The target is a HigA family addiction module antitoxin from Sphingopyxis, possibly just one domain of it.

Target sequence: MSSEAEVESVGTVLRKHILEMGGVKQDELASALGVSRLSVNELLNDKRAVTAPMALRLGHVLGTTPDLWLNLQRDVDLAAARKRFGAEIAALAILRQPQTQEQVIAPFEELFAEADET

The starting design is a 79-residue minibinder: MKEVLKKFDKDALEIIKEYVSYKIDKIQLKLIHIAFKLMRKDLSKEKRKNYKEERKKLNKEEAKLQKVLKETKEEIRAQ

A model of the two together, with the target as the first chain:
Amino acid sequence: MSSEAEVESVGTVLRKHILEMGGVKQDELASALGVSRLSVNELLNDKRAVTAPMALRLGHVLGTTPDLWLNLQRDVDLAAARKRFGAEIAALAILRQPQTQEQVIAPFEELFAEADET
Amino acid sequence: MKEVLKKFDKDALEIIKEYVSYKIDKIQLKLIHIAFKLMRKDLSKEKRKNYKEERKKLNKEEAKLQKVLKETKEEIRAQ
Repeated sequence: MSSEAEVESVGTVLRKHILEMGGVKQDELASALGVSRLSVNELLNDKRAVTAPMALRLGHVLGTTPDLWLNLQRDVDLAAARKRFGAEIAALAILRQPQTQEQVIAPFEELFAEADET
Repeated sequence: MKEVLKKFDKDALEIIKEYVSYKIDKIQLKLIHIAFKLMRKDLSKEKRKNYKEERKKLNKEEAKLQKVLKETKEEIRAQ
């Protein structure tokens, strides 16, 4: 899972992996996505949220599931909300205590490894 | 895989879902990188072979995880 301080935004991922490492220019990405250059610029600078239509366009063009792009946006939104509203949320009453990731993931991985061997 | 997932309650399955989804995301980012490396005309024959082998491994791993994700979502809905 992403850490609260180190969430990679959609803009960071696109700039790093598509523009810088991939050598794709902003005009080329805009043309491939079928959107304006302004829309791409706003995505790269984190001034435009990724919506479902944009996630579908990105997934199609870049060969991913749309979920990758929506998950990145969700993580950014949650990190921002935690930073802005964290104290307010921490003061809310807890009606149900959930299981922790630690309680679940290790047993899952053990059982998953066993099933994969069959 | 469905029998393994039935051992977990709904709260645990949501955690598993997010965990598997995160692993898929990381693989897809690696696949994007490999795709662009393979487009480079100056890539050596040996490096090209290595990237194609890594891509094949990652595609197989992703397919397995996508199946797990689908079955996890189905079990959440069933419970």

Every structure and binding effect described here is a computed prediction, not a measurement.

The binder lays its second helix along the target. At one end, binder Phe8, Ile15, Ile16 and Tyr19 meet a largely hydrophobic target helix bearing Val104, Ile105, Phe108 and Leu111. The middle passes the target's polar Asn71 and Arg74, and at the far end binder Phe36 rests against target Ile18 and Val24. The binder's first and third helices add contacts around target Leu111 and Phe112. Each design below is made from the current lead, initially this starting design, and compared with it.

Is the D25G design predicted to retain less affinity than the current lead?

Result: Yes, it retains less. Asp25, midway along the binder's second helix, packs against target Leu68 and hydrogen-bonds to Asn71. Glycine only grazes Leu68, and binder Ser21 also loses its bond to Asn71, so the cost plausibly comes from loosening this polar patch.

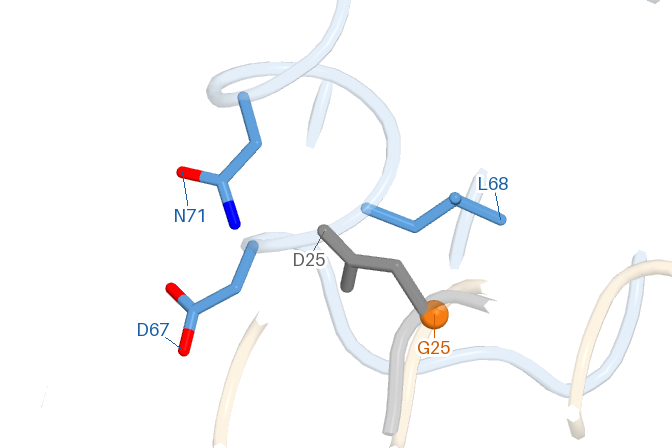
D25G beside target Asp67, Leu68 and Asn71, with the old side chain gray, the new one orange and target residues blue. The close-ups each come from a single predicted structure, whose polar contacts are dashed; the text counts only contacts that most of the models share.

Is the K47D design predicted to bind more strongly?

Result: No, it appears comparable. Neither lysine nor aspartate at this third-helix position makes lasting contact with the target, which probably explains why reversing the charge matters so little.

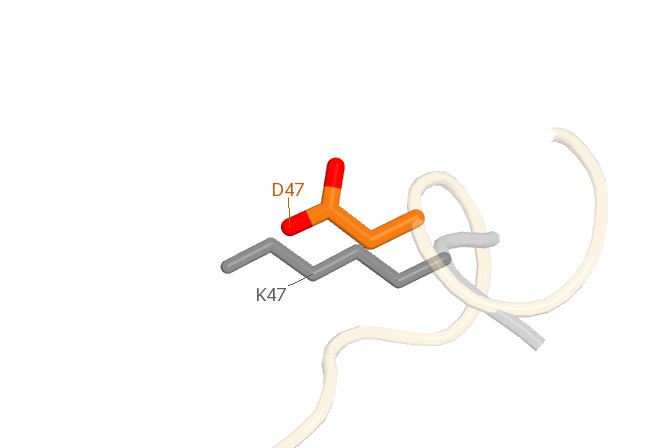
K47D, with no target residue near enough to draw.

Does I16L make the binder less effective in the model?

Result: Yes, less effective. Ile16, in the second helix, touches target Val104 and Phe108, while leucine keeps only Phe108. Binder Ile15, Tyr19 and Val20 also lose some packing. The two side chains are equally large, so this surface seems to prefer isoleucine's branching close to the backbone.

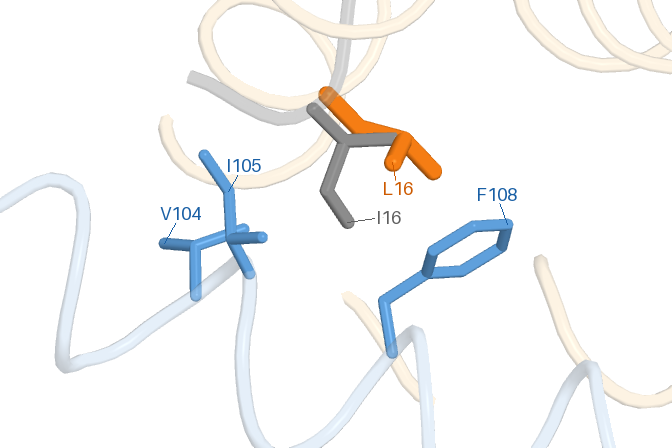
I16L with target Val104, Ile105 and Phe108.

Would you expect F8Y, E18M and F36T together to help the binder engage the target?

Result: No, they should hinder engagement. In the lead, the binder's loop residue Phe8 nestles among target Val104, Pro107, Phe108 and Leu111, Glu18 forms a salt bridge with target Arg74, and Phe36 covers the patch around target Ile18. The new design cannot be placed reliably on the target, so its contacts are uncertain and no single mutation can be blamed.

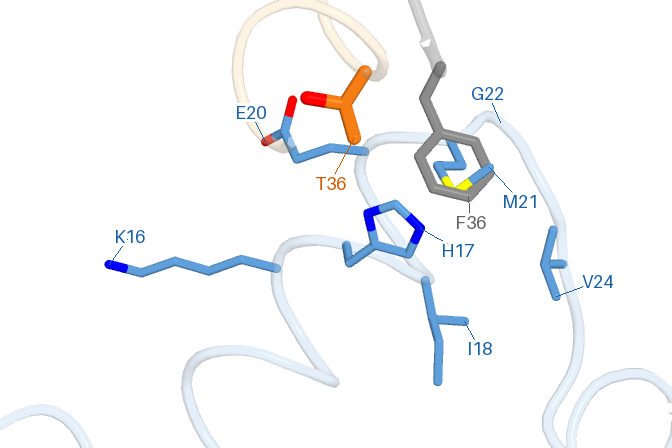
F36T near target His17, Ile18, Met21, Gly22 and Val24.

How does predicted affinity change with F8L, A12L and Y22H?

Result: It falls. Binder Leu8 holds none of phenylalanine's contacts. In the second helix, Leu12 keeps alanine's contact with target Val104 and adds Gln99, while His22 trades tyrosine's packing on target Met1 for hydrogen bonds to Arg74 and Asp75. Losing the aromatic ring at position 8 may outweigh these gains, though the mutations are not separated.

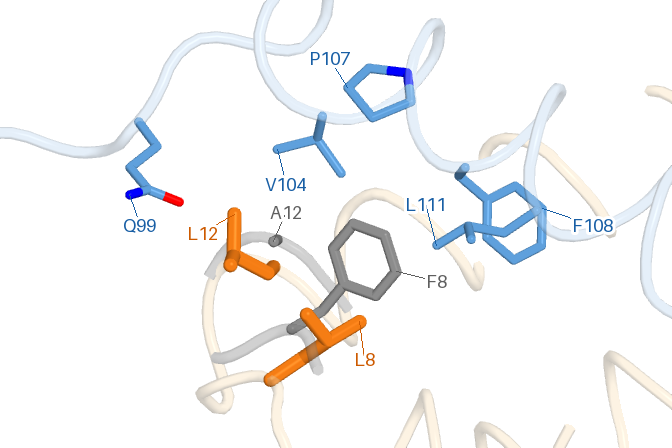
F8L and A12L with target Gln99, Val104, Pro107, Phe108 and Leu111.

Does the D9T design retain less predicted affinity than the current lead?

Result: No, about the same. Threonine preserves the hydrogen bond that aspartate makes from this binder loop to target Gln99, suggesting that the negative charge is dispensable.

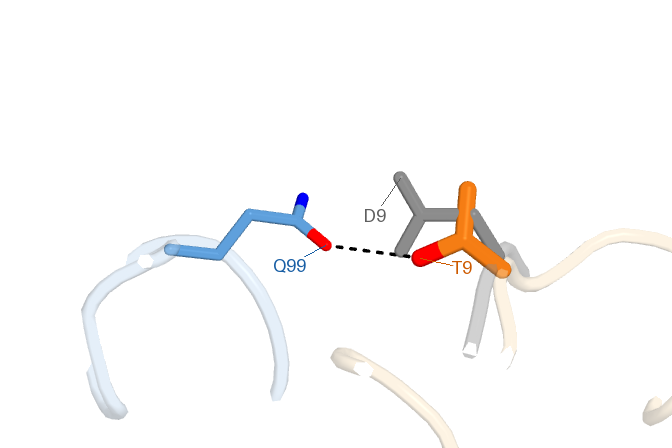
D9T beside target Gln99.

Is the Y22R design predicted to bind more strongly?

Result: Yes, it appears to, and it becomes the current lead. Binder Tyr22 packs only on target Met1. Arginine instead lies against target Asn71 and forms a salt bridge with Asp75, a pairing that apparently outweighs the nearby positive charge of Arg74.

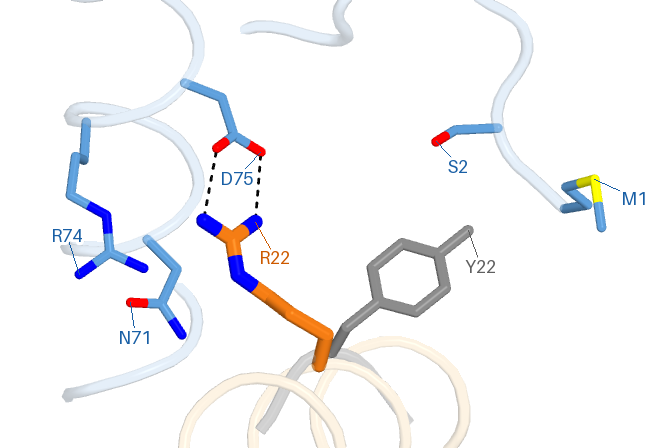
Y22R with target Met1, Ser2, Asn71, Arg74 and Asp75.

Is H33D predicted to render the binder less effective?

Result: No, more effective, and it joins Y22R in the lead. His33, late in the second helix, touches only target Met21. Aspartate keeps that contact and hydrogen-bonds to target His17, against which binder Leu29 now packs too. A short hydrogen-bond acceptor seems well suited to this histidine.

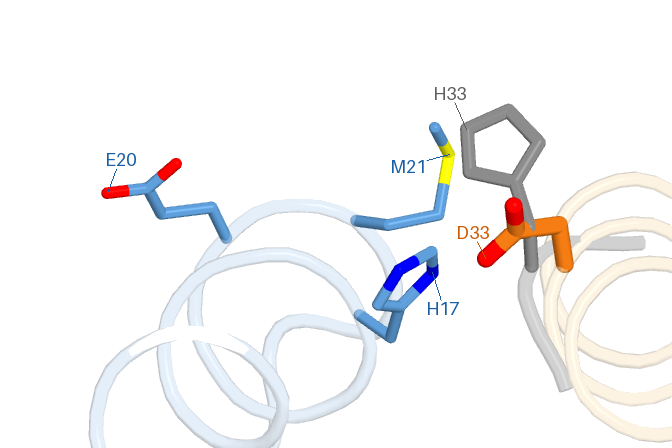
H33D with target His17, Glu20 and Met21.

Would you expect V68L to help engagement?

Result: No, engagement seems unaffected. Val68, in the binder's third helix, touches target Phe112, and leucine reaches Phe108 as well. Binder Val4 also gains contact with Phe108, but Tyr19 and Val20 lose theirs, so the packing appears merely redistributed.

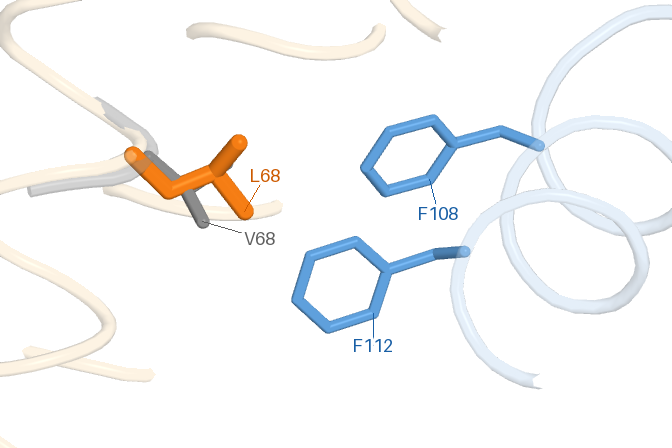
V68L with target Phe108 and Phe112.

What do K7L, Y19F and I32Y do to predicted affinity?

Result: It falls sharply. Binder position 7 only brushes target Leu111 before and after. Phe19, lacking tyrosine's hydroxyl, loses the hydrogen bond to target Glu109, along with packing on Phe108. Tyr32 leaves isoleucine's contact, target Thr64, for Ile18 and Leu62, while binder Phe36 loses Ile18. The missing bond and crowding by the new ring are both plausible causes, neither tested alone.

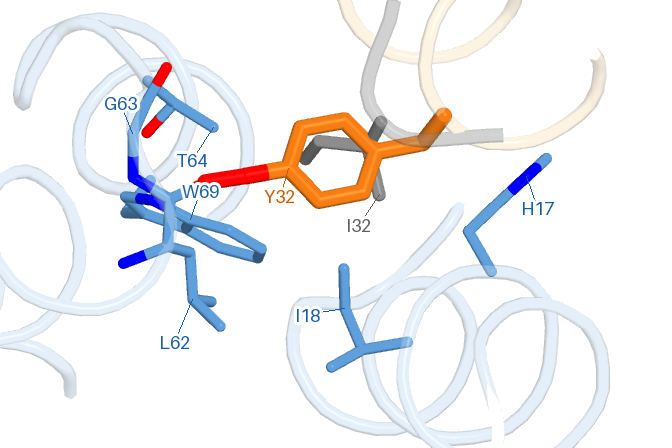
I32Y near target Ile18, Leu62, Thr64 and Trp69.

Is the R22N design expected to retain less affinity than the current lead?

Result: Yes, it retains less. Short, neutral asparagine scarcely reaches target Asn71 and Arg74, and it gives up arginine's salt bridge with Asp75, the likely source of the loss.

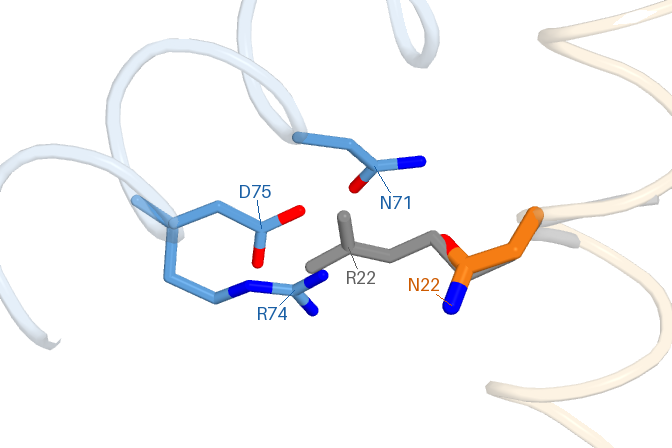
R22N with target Asn71, Arg74 and Asp75.

Is the K7Y design predicted to bind more strongly?

Result: No, it appears comparable. Tyrosine in the binder's first helix packs against target Leu111, which lysine only skims, but this peripheral contact seems to add little.

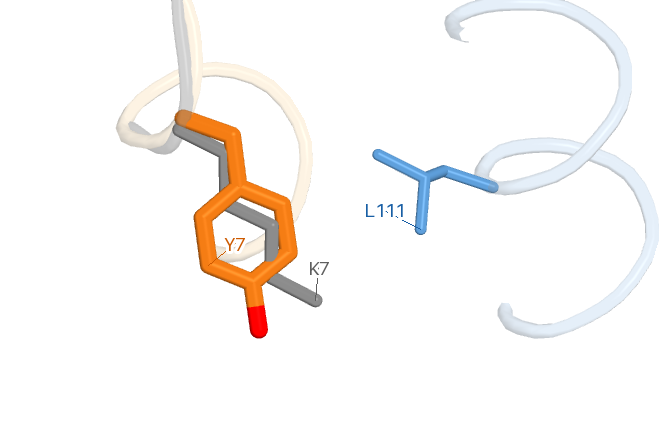
K7Y beside target Leu111.

Does R22E leave the binder less effective in the model?

Result: Yes, less effective. Glutamate loses arginine's contacts with target Asn71 and Asp75 and makes no steady replacement. Binder Glu18 now also sits near Asp75, so repulsion between acids may compound the loss.

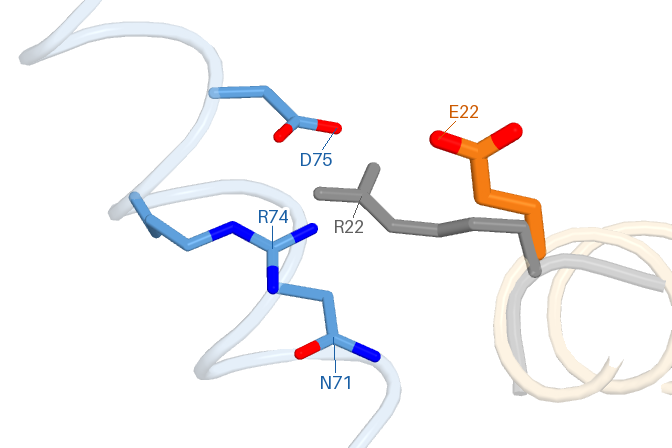
R22E with target Asn71, Arg74 and Asp75.

Would you expect Y19H, D25L and K64R together to help engagement?

Result: No, they should hinder it greatly. Binder His19 keeps the hydrogen bond to target Glu109 but no longer packs against it, and Arg64 keeps lysine's salt bridge with target Asp116. Leu25 packs on target Leu68 and Leu72 but cannot make aspartate's bond to Asn71, and binder Ser21 and Arg22 lose hold of Asn71 too. Disruption there may contribute, but the contacts do not clearly explain so large a drop.

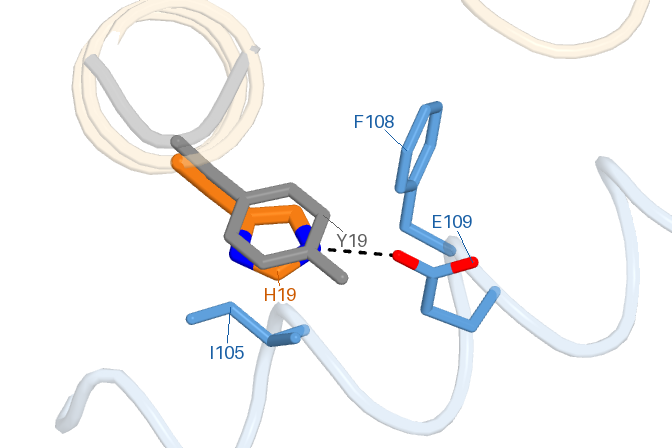
Y19H with target Ile105, Phe108 and Glu109.

How does predicted affinity respond to R22L?

Result: It falls. Leucine still packs against target Asn71 but cannot pair with Asp75. Together with the asparagine and glutamate designs, this suggests that arginine's value lies in delivering a positive charge to that aspartate.

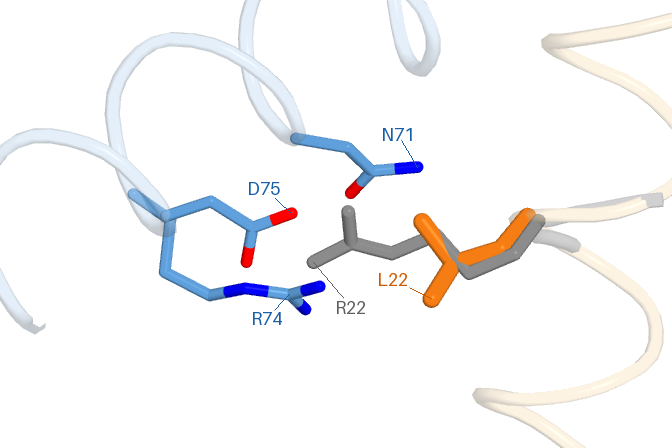
R22L with target Asn71, Arg74 and Asp75.

With D11E, E18D and D25G, is the design predicted to retain less affinity than the current lead?

Result: No, it holds more, and all three mutations enter the lead. Binder Glu11 keeps aspartate's salt bridge with target Arg96 and, being longer, also packs against Gln99 and hydrogen-bonds to it, backbone included. Asp18 preserves the salt bridge with target Arg74, while Gly25 again gives up the bond to Asn71. Since D25G alone lowers predicted affinity in the starting design, the new Gln99 contacts are an appealing explanation, but no design isolates them.

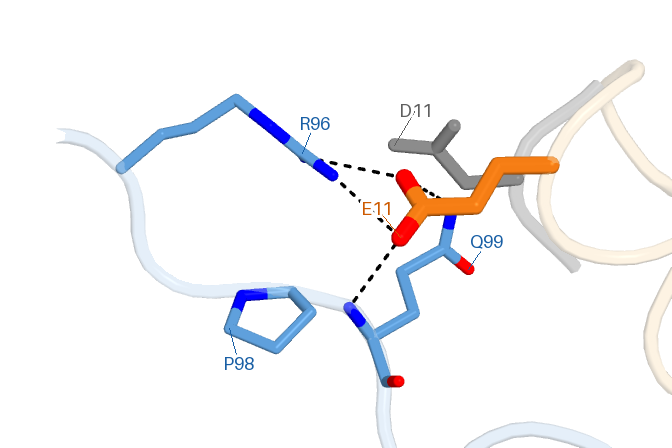
D11E with target Arg96, Pro98 and Gln99.

Is the E62K design predicted to bind more strongly?

Result: No, it appears comparable. This position in the binder's third helix has no persistent target contact with either charge, and the lead is unchanged.

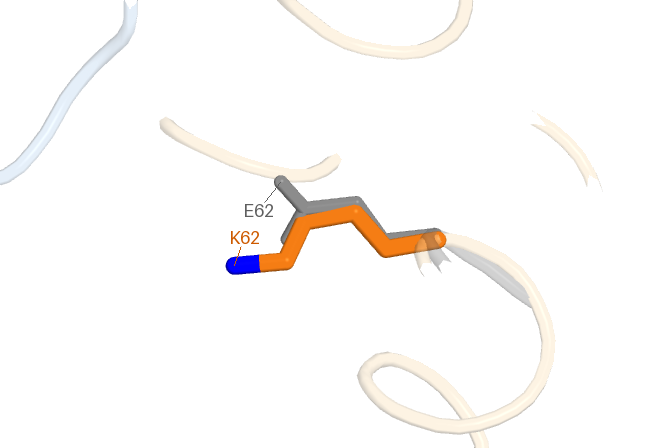
E62K, with no target residue close enough to show.

Which design comes out best overall?

It is the one carrying D11E, E18D, Y22R, D25G and H33D, which has a confidently modelled interface and is predicted to bind far better than the start.

Final sequence: MKEVLKKFDKEALEIIKDYVSRKIGKIQLKLIDIAFKLMRKDLSKEKRKNYKEERKKLNKEEAKLQKVLKETKEEIRAQ

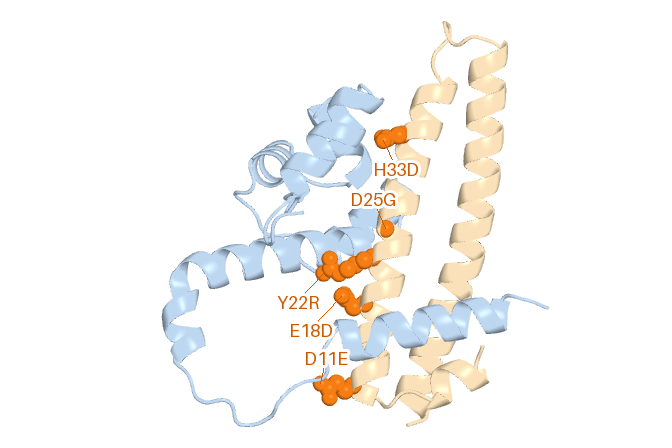
The final complex, with the target pale blue, the binder pale orange and side chains that differ from the start as orange spheres.

What does this target want from a binder?

The predictions favor a hydrophobic face against target Val104, Ile105, Phe108 and Leu111, with isoleucine rather than leucine at binder position 16. Binder Phe8 and Tyr19 on that face, and Phe36 at the far end, look worth keeping, although they are changed only alongside other mutations.

Around this packing, the predictions favor matched polar partners. The clearest are binder Arg22 for target Asp75 and binder Asp33 for target His17. The best design also places Glu11 against target Arg96 and Gln99, and an acid at position 18 opposite target Arg74.

The predictions argue against asparagine, leucine or glutamate at binder position 22, and against removing the Asp25 side chain with no other change. Extra bulk at binder positions 7 and 68, or reversed charges at 47 and 62, brings no predicted gain.